A glutamate sat among phenylalanines on a helix of our target, a negative charge beside an oily patch. That target was a BLUF domain-containing protein from Alphaproteobacteria, and its partner was a helical minibinder of 71 residues.

The target's sequence was: MSLNYLVYVSQAAHDLSEAALADILRASQRYNAARDITGALLFVEGRDGRRGAFMQLLEGDDQELERLRARIFDDPRHHTKVVLDRGPLTQRNFADWSMAFRAVTPPDLAGHPEFADLADPGFMERCQQQGAPGAVAFLCEFWDAAPL

The binder began as: MKEIILEALKEFKKKYGKNSEVLDYFIEQFEEIEKEDDEDKYKFLTKILIVFLSKNGVDKKFIEEIKKELQ

In silico complex, binder last:
């Protein structure tokens, strides 16, 4: 097994329901568990008629991650899908989670301005200062620090 | 205007080699948006591109030109 990671973002379908989101989570947890894939999914709720956004980190075997990426990118429940980073991983960040999940609103992101505005150049600078891939480090810190 | 970003991405793909796979994902999405003429998707994708290019040390002048597409 060649442990790797993959980070992507996407724009949620305009009318994504809570039920559809729950279905996404259940399918992901089952699929990932069967293939020794772990990770975290962050969903940012849209406001004022805007679509929400997904950011997801996946950890596992490189070939299994590519198969999952292709499956995810064929899913019509989200659009505008872009892989932001991928590469080798020394140790899993979410080893106990087939898919950790957090849904947030913009106020919940007040302590994490990097995630609230992906177009902010300061986000990338802070990620570089941490010495690890920025999205990976951000997801791990946000998950550990944020109360549920 | 959208075609300008697409042409620049293809030129960056030739120049930056190492990140060409990730740039392919951006190119695919900008091509799909061009077919759909969806301004909301275009602005979302452009914001994500700016973040990606900044992370990868792309020339600041080029990033500033891309930012004009959000105005």
């Amino acid at each position: 097994m060649s442990l790797n990671y993959l980070v992507y973002v996407s724009q949620a379908a305009h009318d994504l329901s809570e039920a559809a989101l729950a279905d996404i989570l259940r399918a992901s947890q089952r699929y990932n568990a069967a293939r020794d894939i772990t990770g975290a999914l962050l969903f940012v709720e849209g406001r004022d008629g805007r679509r929400g956004a997904f950011m997801q980190l996946l950890e596992g075997d490189d070939q299994e991650l590519e198969r999952l990426r292709a499956r995810i990118f064929d899913d019509p429940r989200h659009h505008t899908k872009v892989v932001l980073d991928r590469g080798p991983l020394t140790q899993r960040n979410f080893a106990d989670w087939s898919m950790a999940f957090r849904a947030v609103t913009p106020p919940d992101l007040a302590g994490h301005p990097e995630f609230a505005d992906l177009a902010d150049p300061g986000f990338m600078e802070r990620c570089q200062q941490q010495g690890a891939p920025g999205a990976v480090a951000f997801l791990c810190e946000f998950w550990d620090a944020a109360p549920l | 205007m959208k075609e300008i970003i697409l042409e620049a991405l293809k030129e960056f793909k030739k120049k930056y080699g190492k990140n060409s796979e990730v740039l392919d994902y951006f190119i695919e999405q900008f091509e799909e948006i061009e077919k759909e003429d969806d301004e909301d998707k275009y602005k979302f994708l452009t914001k994500i591109l700016i973040v990606f290019l900044s992370k990868n040390g792309v020339d600041k002048k080029f990033i500033e030109e891309i930012k004009k597409e959000l105005q």

Every structure and every effect on binding here was a computer's prediction, and none was measured. Each candidate made replacements in the incumbent, the best binder up to that point.

We began with I48→M and K55→Q, in the binder's third helix, which were predicted to enhance binding greatly. Methionine kept isoleucine's contact with target V9 and also reached F142. Position 55 traded a salt bridge to target D85 for contact with F138 and a hydrogen bond to E141. The binder shifted, so either replacement could have been responsible. This candidate became the incumbent.

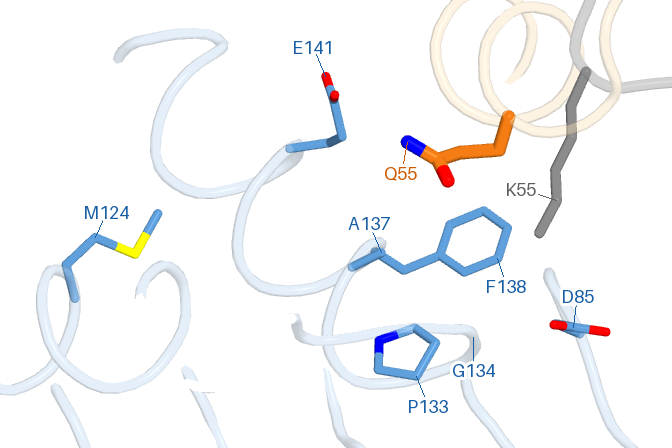
K55→Q near target D85, F138 and E141, with the old side chain gray, the new one orange and target residues blue. The close-ups each come from a single predicted structure, whose polar contacts are dashed; the text goes by what most predictions agree on, which may be fewer bonds.

What F26→D, L45→I and V51→Y did was sharply reduce predicted binding. The old side chains had met target V82 and L84, T80, and F138, respectively. No reliable arrangement emerged, although a charge against the oily V82 and L84 was a plausible cost.

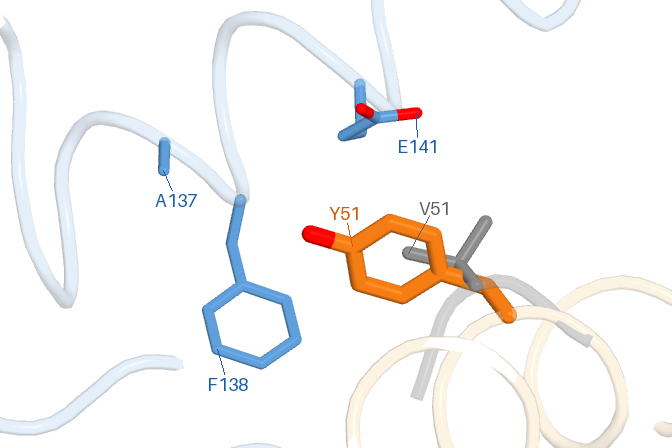
V51→Y, overlaid on the incumbent's pose, near target A137, F138 and E141.

In the second and third helices, V22→S and K41→Q strengthened modeled binding and were kept. Valine had rested against target V83 and L84, whereas serine hydrogen-bonded to their backbone, a job that suits a small hydroxyl beside a strand. Glutamine exchanged lysine's contact with target H79 for a hydrogen bond to T80.

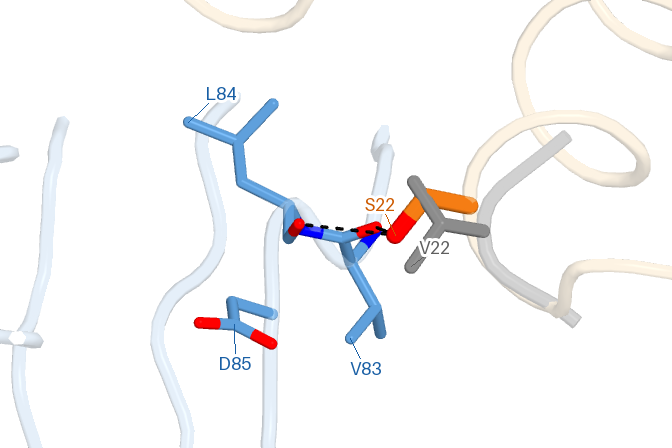
V22→S beside target V83, L84 and D85.

After E21→R, F44→M and Q55→E, computed binding moved far downward. Binder E21 had paired with target R86, F44 had nestled among V9, S10, Q11, A53 and T80, and Q55 had touched E141. The candidate could not be placed with confidence, so charge repulsion and the missing ring remained only suspects.

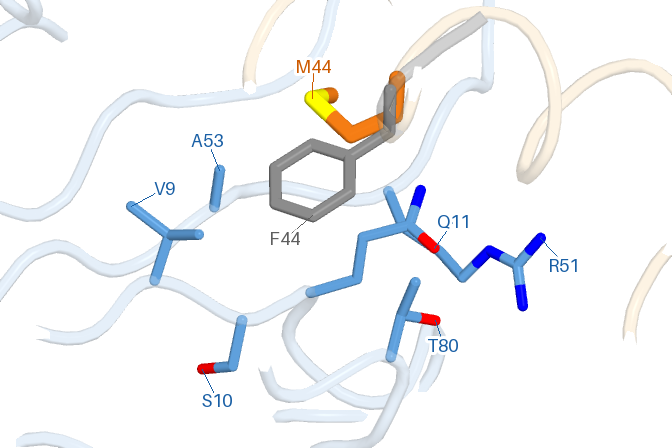
F44→M, overlaid on the incumbent's pose, among target V9, Q11, A53 and T80.

Next modeled were E21→F and F52→V, which appeared to impair binding severely. The new phenylalanine lay against target L84 and D85 but gave up the salt bridge to R86. Valine met target L84, where the larger F52 had grazed both L84 and F138. Lost charge or lost bulk might have mattered.

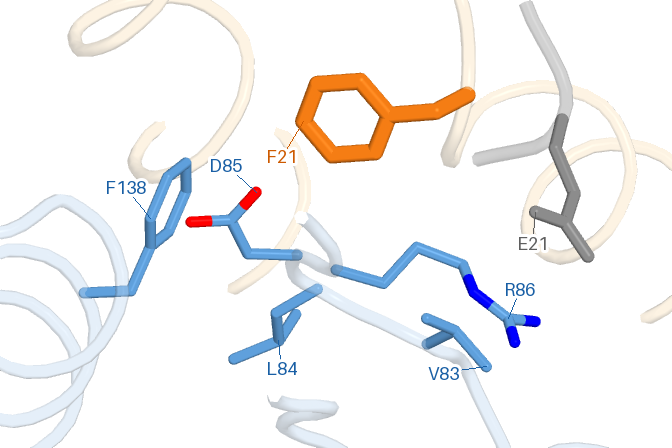
E21→F near target L84, D85 and R86.

What K47→Q, V51→I and S54→R did was boost predicted binding, giving a new incumbent. Glutamine turned a like-charge encounter with target R50 into a hydrogen bond. Isoleucine added target F142 to valine's contacts with F138 and E141, and arginine formed a salt bridge with E141 where serine had lacked a lasting partner. Better charge matching and fuller packing may both have helped.

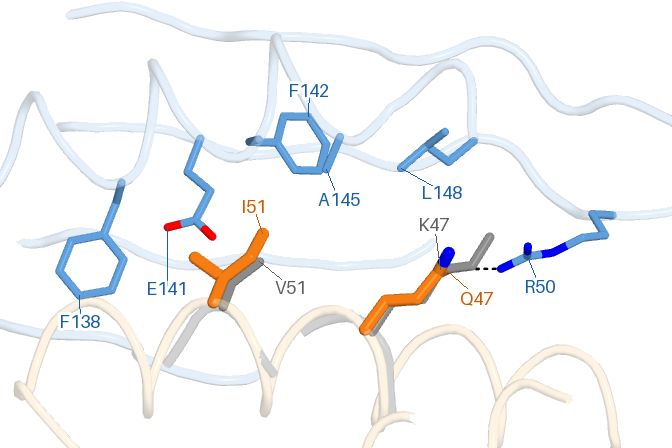
V51→I and K47→Q with target R50, F138, E141 and F142.

In the fourth helix, E64→D and I66→V left computed binding about as it was. Neither position engaged the target consistently before or after, and the incumbent stayed.

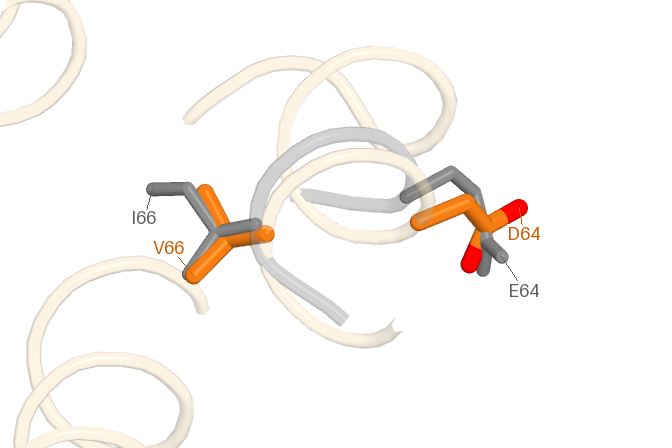
E64→D and I66→V, with no target residue near enough to draw.

After E32→S and K43→R, predicted binding moved neither clearly up nor down, and neither was kept. Position 32 remained outside the interface, and arginine lost lysine's faint touch on target R50. Binder D40 also lost its hydrogen bond to target Q11, at no apparent cost.

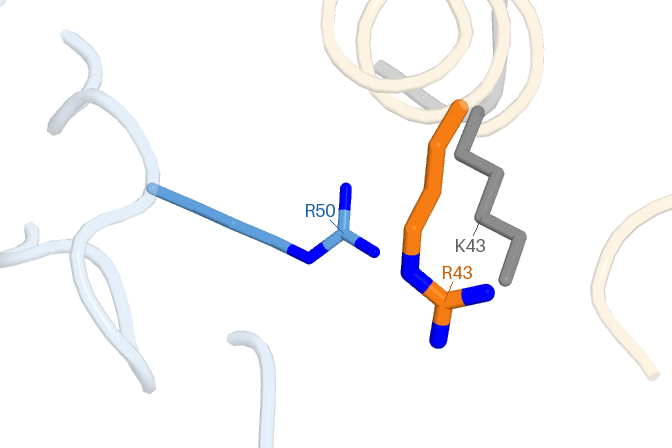
K43→R beside target R50.

Modeled together, I5→M, N19→L, L23→F and I33→A appeared to enhance binding, and all were carried forward. None of these positions held a lasting contact with the target, before or after. Elsewhere, binder K43 settled against target R50, and binder D40 lost its bond to target Q11. The contacts did not explain the gain.

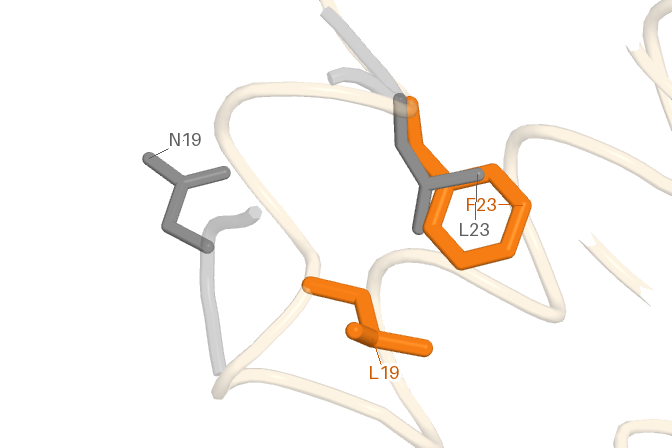
N19→L and L23→F, with the old binder overlaid on the new pose and no target residue near enough to draw.

What Y25→L and K43→I did was reduce expected binding. Leucine kept tyrosine's contacts with target V82 and V83 but missed F73. Isoleucine still touched target R50, without lysine's repulsion, so the lost aromatic contact seemed the likelier cause.

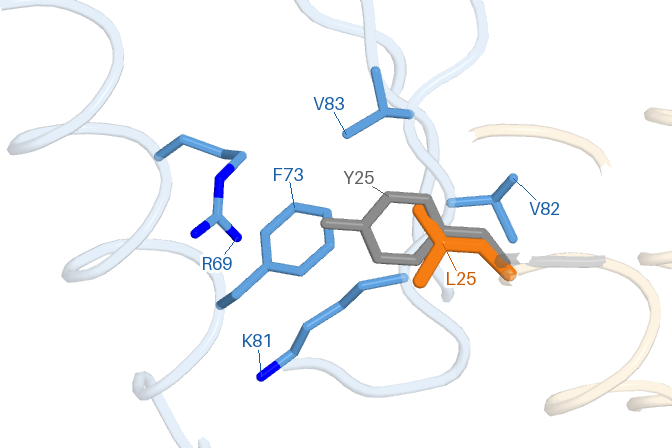
Y25→L near target F73, V82 and V83.

In the second and third helices, S22→Q and F44→R greatly weakened predicted binding. No dependable complex emerged. Glutamine may have been too long to copy serine's bonds to the backbone of target V83 and L84, while arginine brought a charge to where a ring had covered V9 and A53.

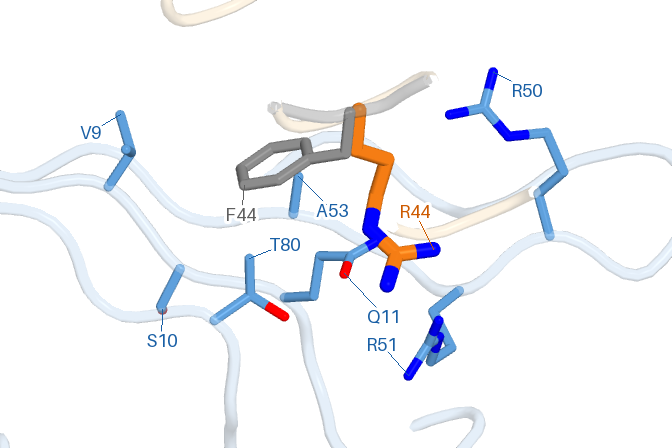
F44→R, overlaid on the incumbent's pose, among target V9, Q11, R51 and A53.

After Y25→A and I51→H, modeled binding fell steeply. Alanine gave up target F73, V82 and V83 and merely brushed K81, while histidine left F138 and E141 for M124. The binder shifted and lost its salt bridge to target R86, suggesting that one or both old side chains had helped seat it.

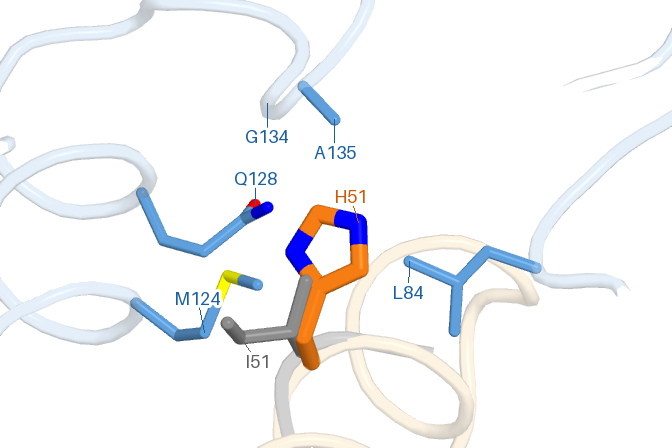
I51→H near target L84, M124 and Q128, with the old binder overlaid on the new pose.

The next candidate, E21→F with Q41→R, was predicted to impair binding. Arginine preserved glutamine's hydrogen bond to target T80. Phenylalanine lay along target V83, D85 and R86 but again forfeited the salt bridge, which suggested that extra packing there was a poor substitute for charge.

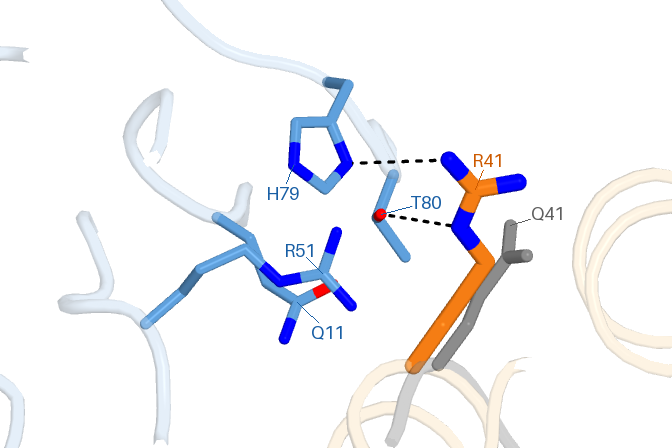
Q41→R near target Q11, H79 and T80.

What M5→I, Q41→K, F52→L and Q55→K did, basically, was leave predicted binding as it was, so the incumbent stood. Position 5 stayed clear of the target, and leucine covered target L84 and F138 as phenylalanine had. The lysines kept the glutamines' packing without their hydrogen bonds to target T80 and E141, so those bonds looked dispensable in this setting.

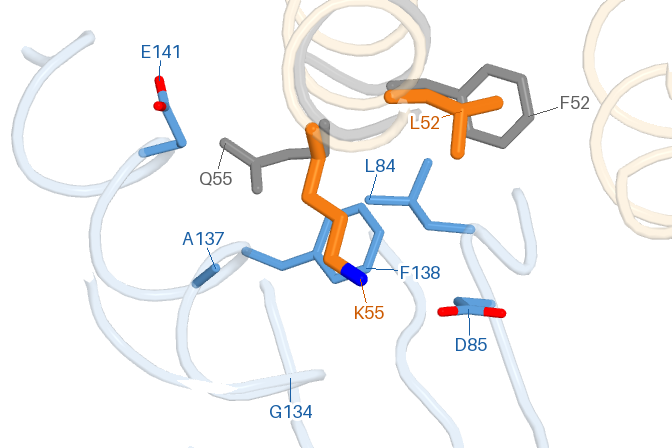
Q55→K and F52→L near target L84, A137, F138 and E141.

In the two middle helices, F26→M and I51→N weakened computed binding drastically. Phenylalanine had leaned on target V82 and L84, and isoleucine on F138 and E141. With no trustworthy placement, we could only infer that a flexible chain and a polar amide suited those largely oily surfaces poorly, alone or together.

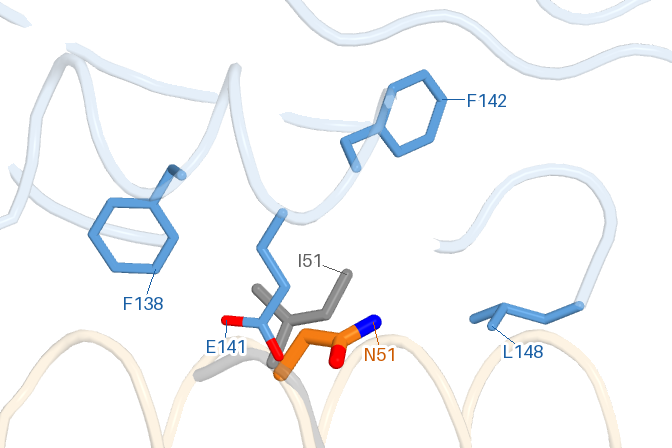
I51→N, overlaid on the incumbent's pose, near target F138, E141 and F142.

After Y25→F and M48→D, predicted binding dropped far below the incumbent's. The complex was too uncertain to read. Phenylalanine retained the ring that had met target F73, whereas aspartate put a charge where methionine had spanned target V9 and F142, making it the stronger suspect.

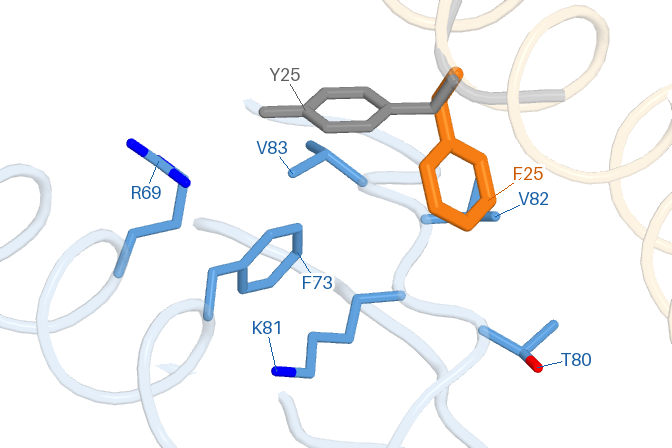
Y25→F, overlaid on the incumbent's pose, near target F73, V82 and V83.

When F26→I and R54→I were modeled, they appeared to impair binding heavily. Position 26 went from resting on target V82 and L84 to skimming V82, and position 54 lost its salt bridge to E141. Binder Q55 also lost its hydrogen bond to that glutamate. Oily character alone seemed insufficient without reach or charge.

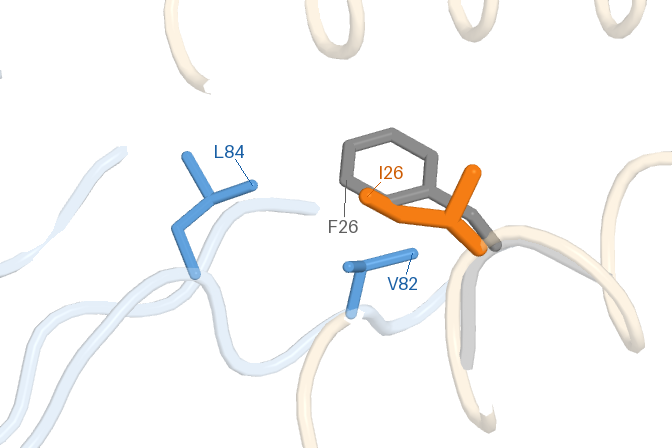
F26→I beside target V82 and L84.

What F26→D, K43→D, M48→V and I51→N did was cut expected binding sharply. No credible pose emerged. Aspartate at 43 might have suited target R50 better than lysine, but the other replacements shortened or made polar the side chains that had covered target V82 and L84, V9 and F142, and F138.

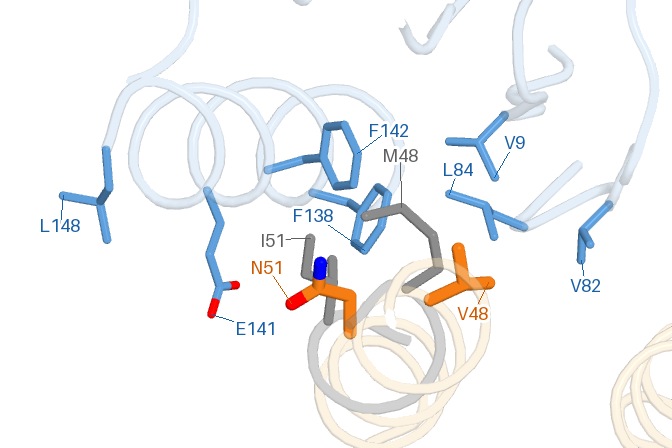
I51→N and M48→V near target V9, F138, E141 and F142.

The best design overall was therefore the incumbent that gained I5→M, N19→L, L23→F and I33→A, on top of I48→M, K55→Q, V22→S, K41→Q, K47→Q, V51→I and S54→R. Its interface was modeled with confidence, and its predicted binding far exceeded that of the starting design.

Its sequence was: MKEIMLEALKEFKKKYGKLSESFDYFIEQFEEAEKEDDEDQYKFLTQMLIIFLRQNGVDKKFIEEIKKELQ

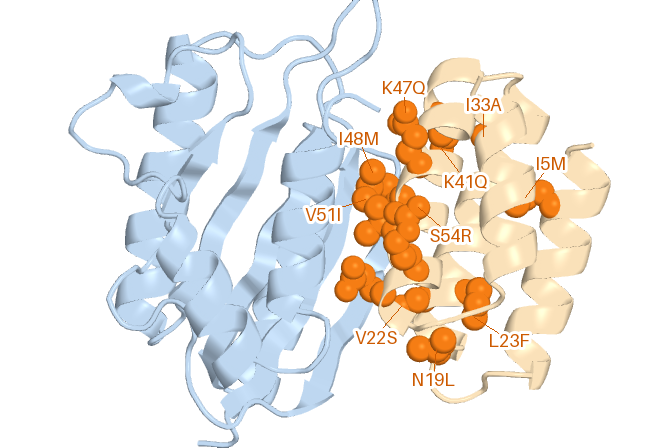
The final complex, with the target pale blue, the binder pale orange and side chains that differ from the start as orange spheres.

So what did this target want? The predictions favored a broad hydrophobic center. From the binder's second helix, aromatic Y25 and F26 covered target F73 and the strand from V82 to L84. From the third, the ring of F44 sat by target V9 and A53, the long M48 reached V9 and F142, and I51 and a sizable oily residue at 52 met F138.

Around that center, they favored matched polar partners: binder E21 against target R86, a small serine at 22 against the strand's backbone, and binder R54 against target E141, with neutral glutamine at 47. Binder D38 and D40, never replaced, supplied acids for the target's R50 and R51 loop. Binder positions 41 and 55 seemed to accept glutamine or lysine.

Because replacements always came in groups, each preference remained an inference. Still, the predictions consistently went against candidates that put charged or polar side chains at binder positions 26, 44, 48 or 51, removed the rings at 25, 26 or 44, or gave up the salt bridges at 21 and 54.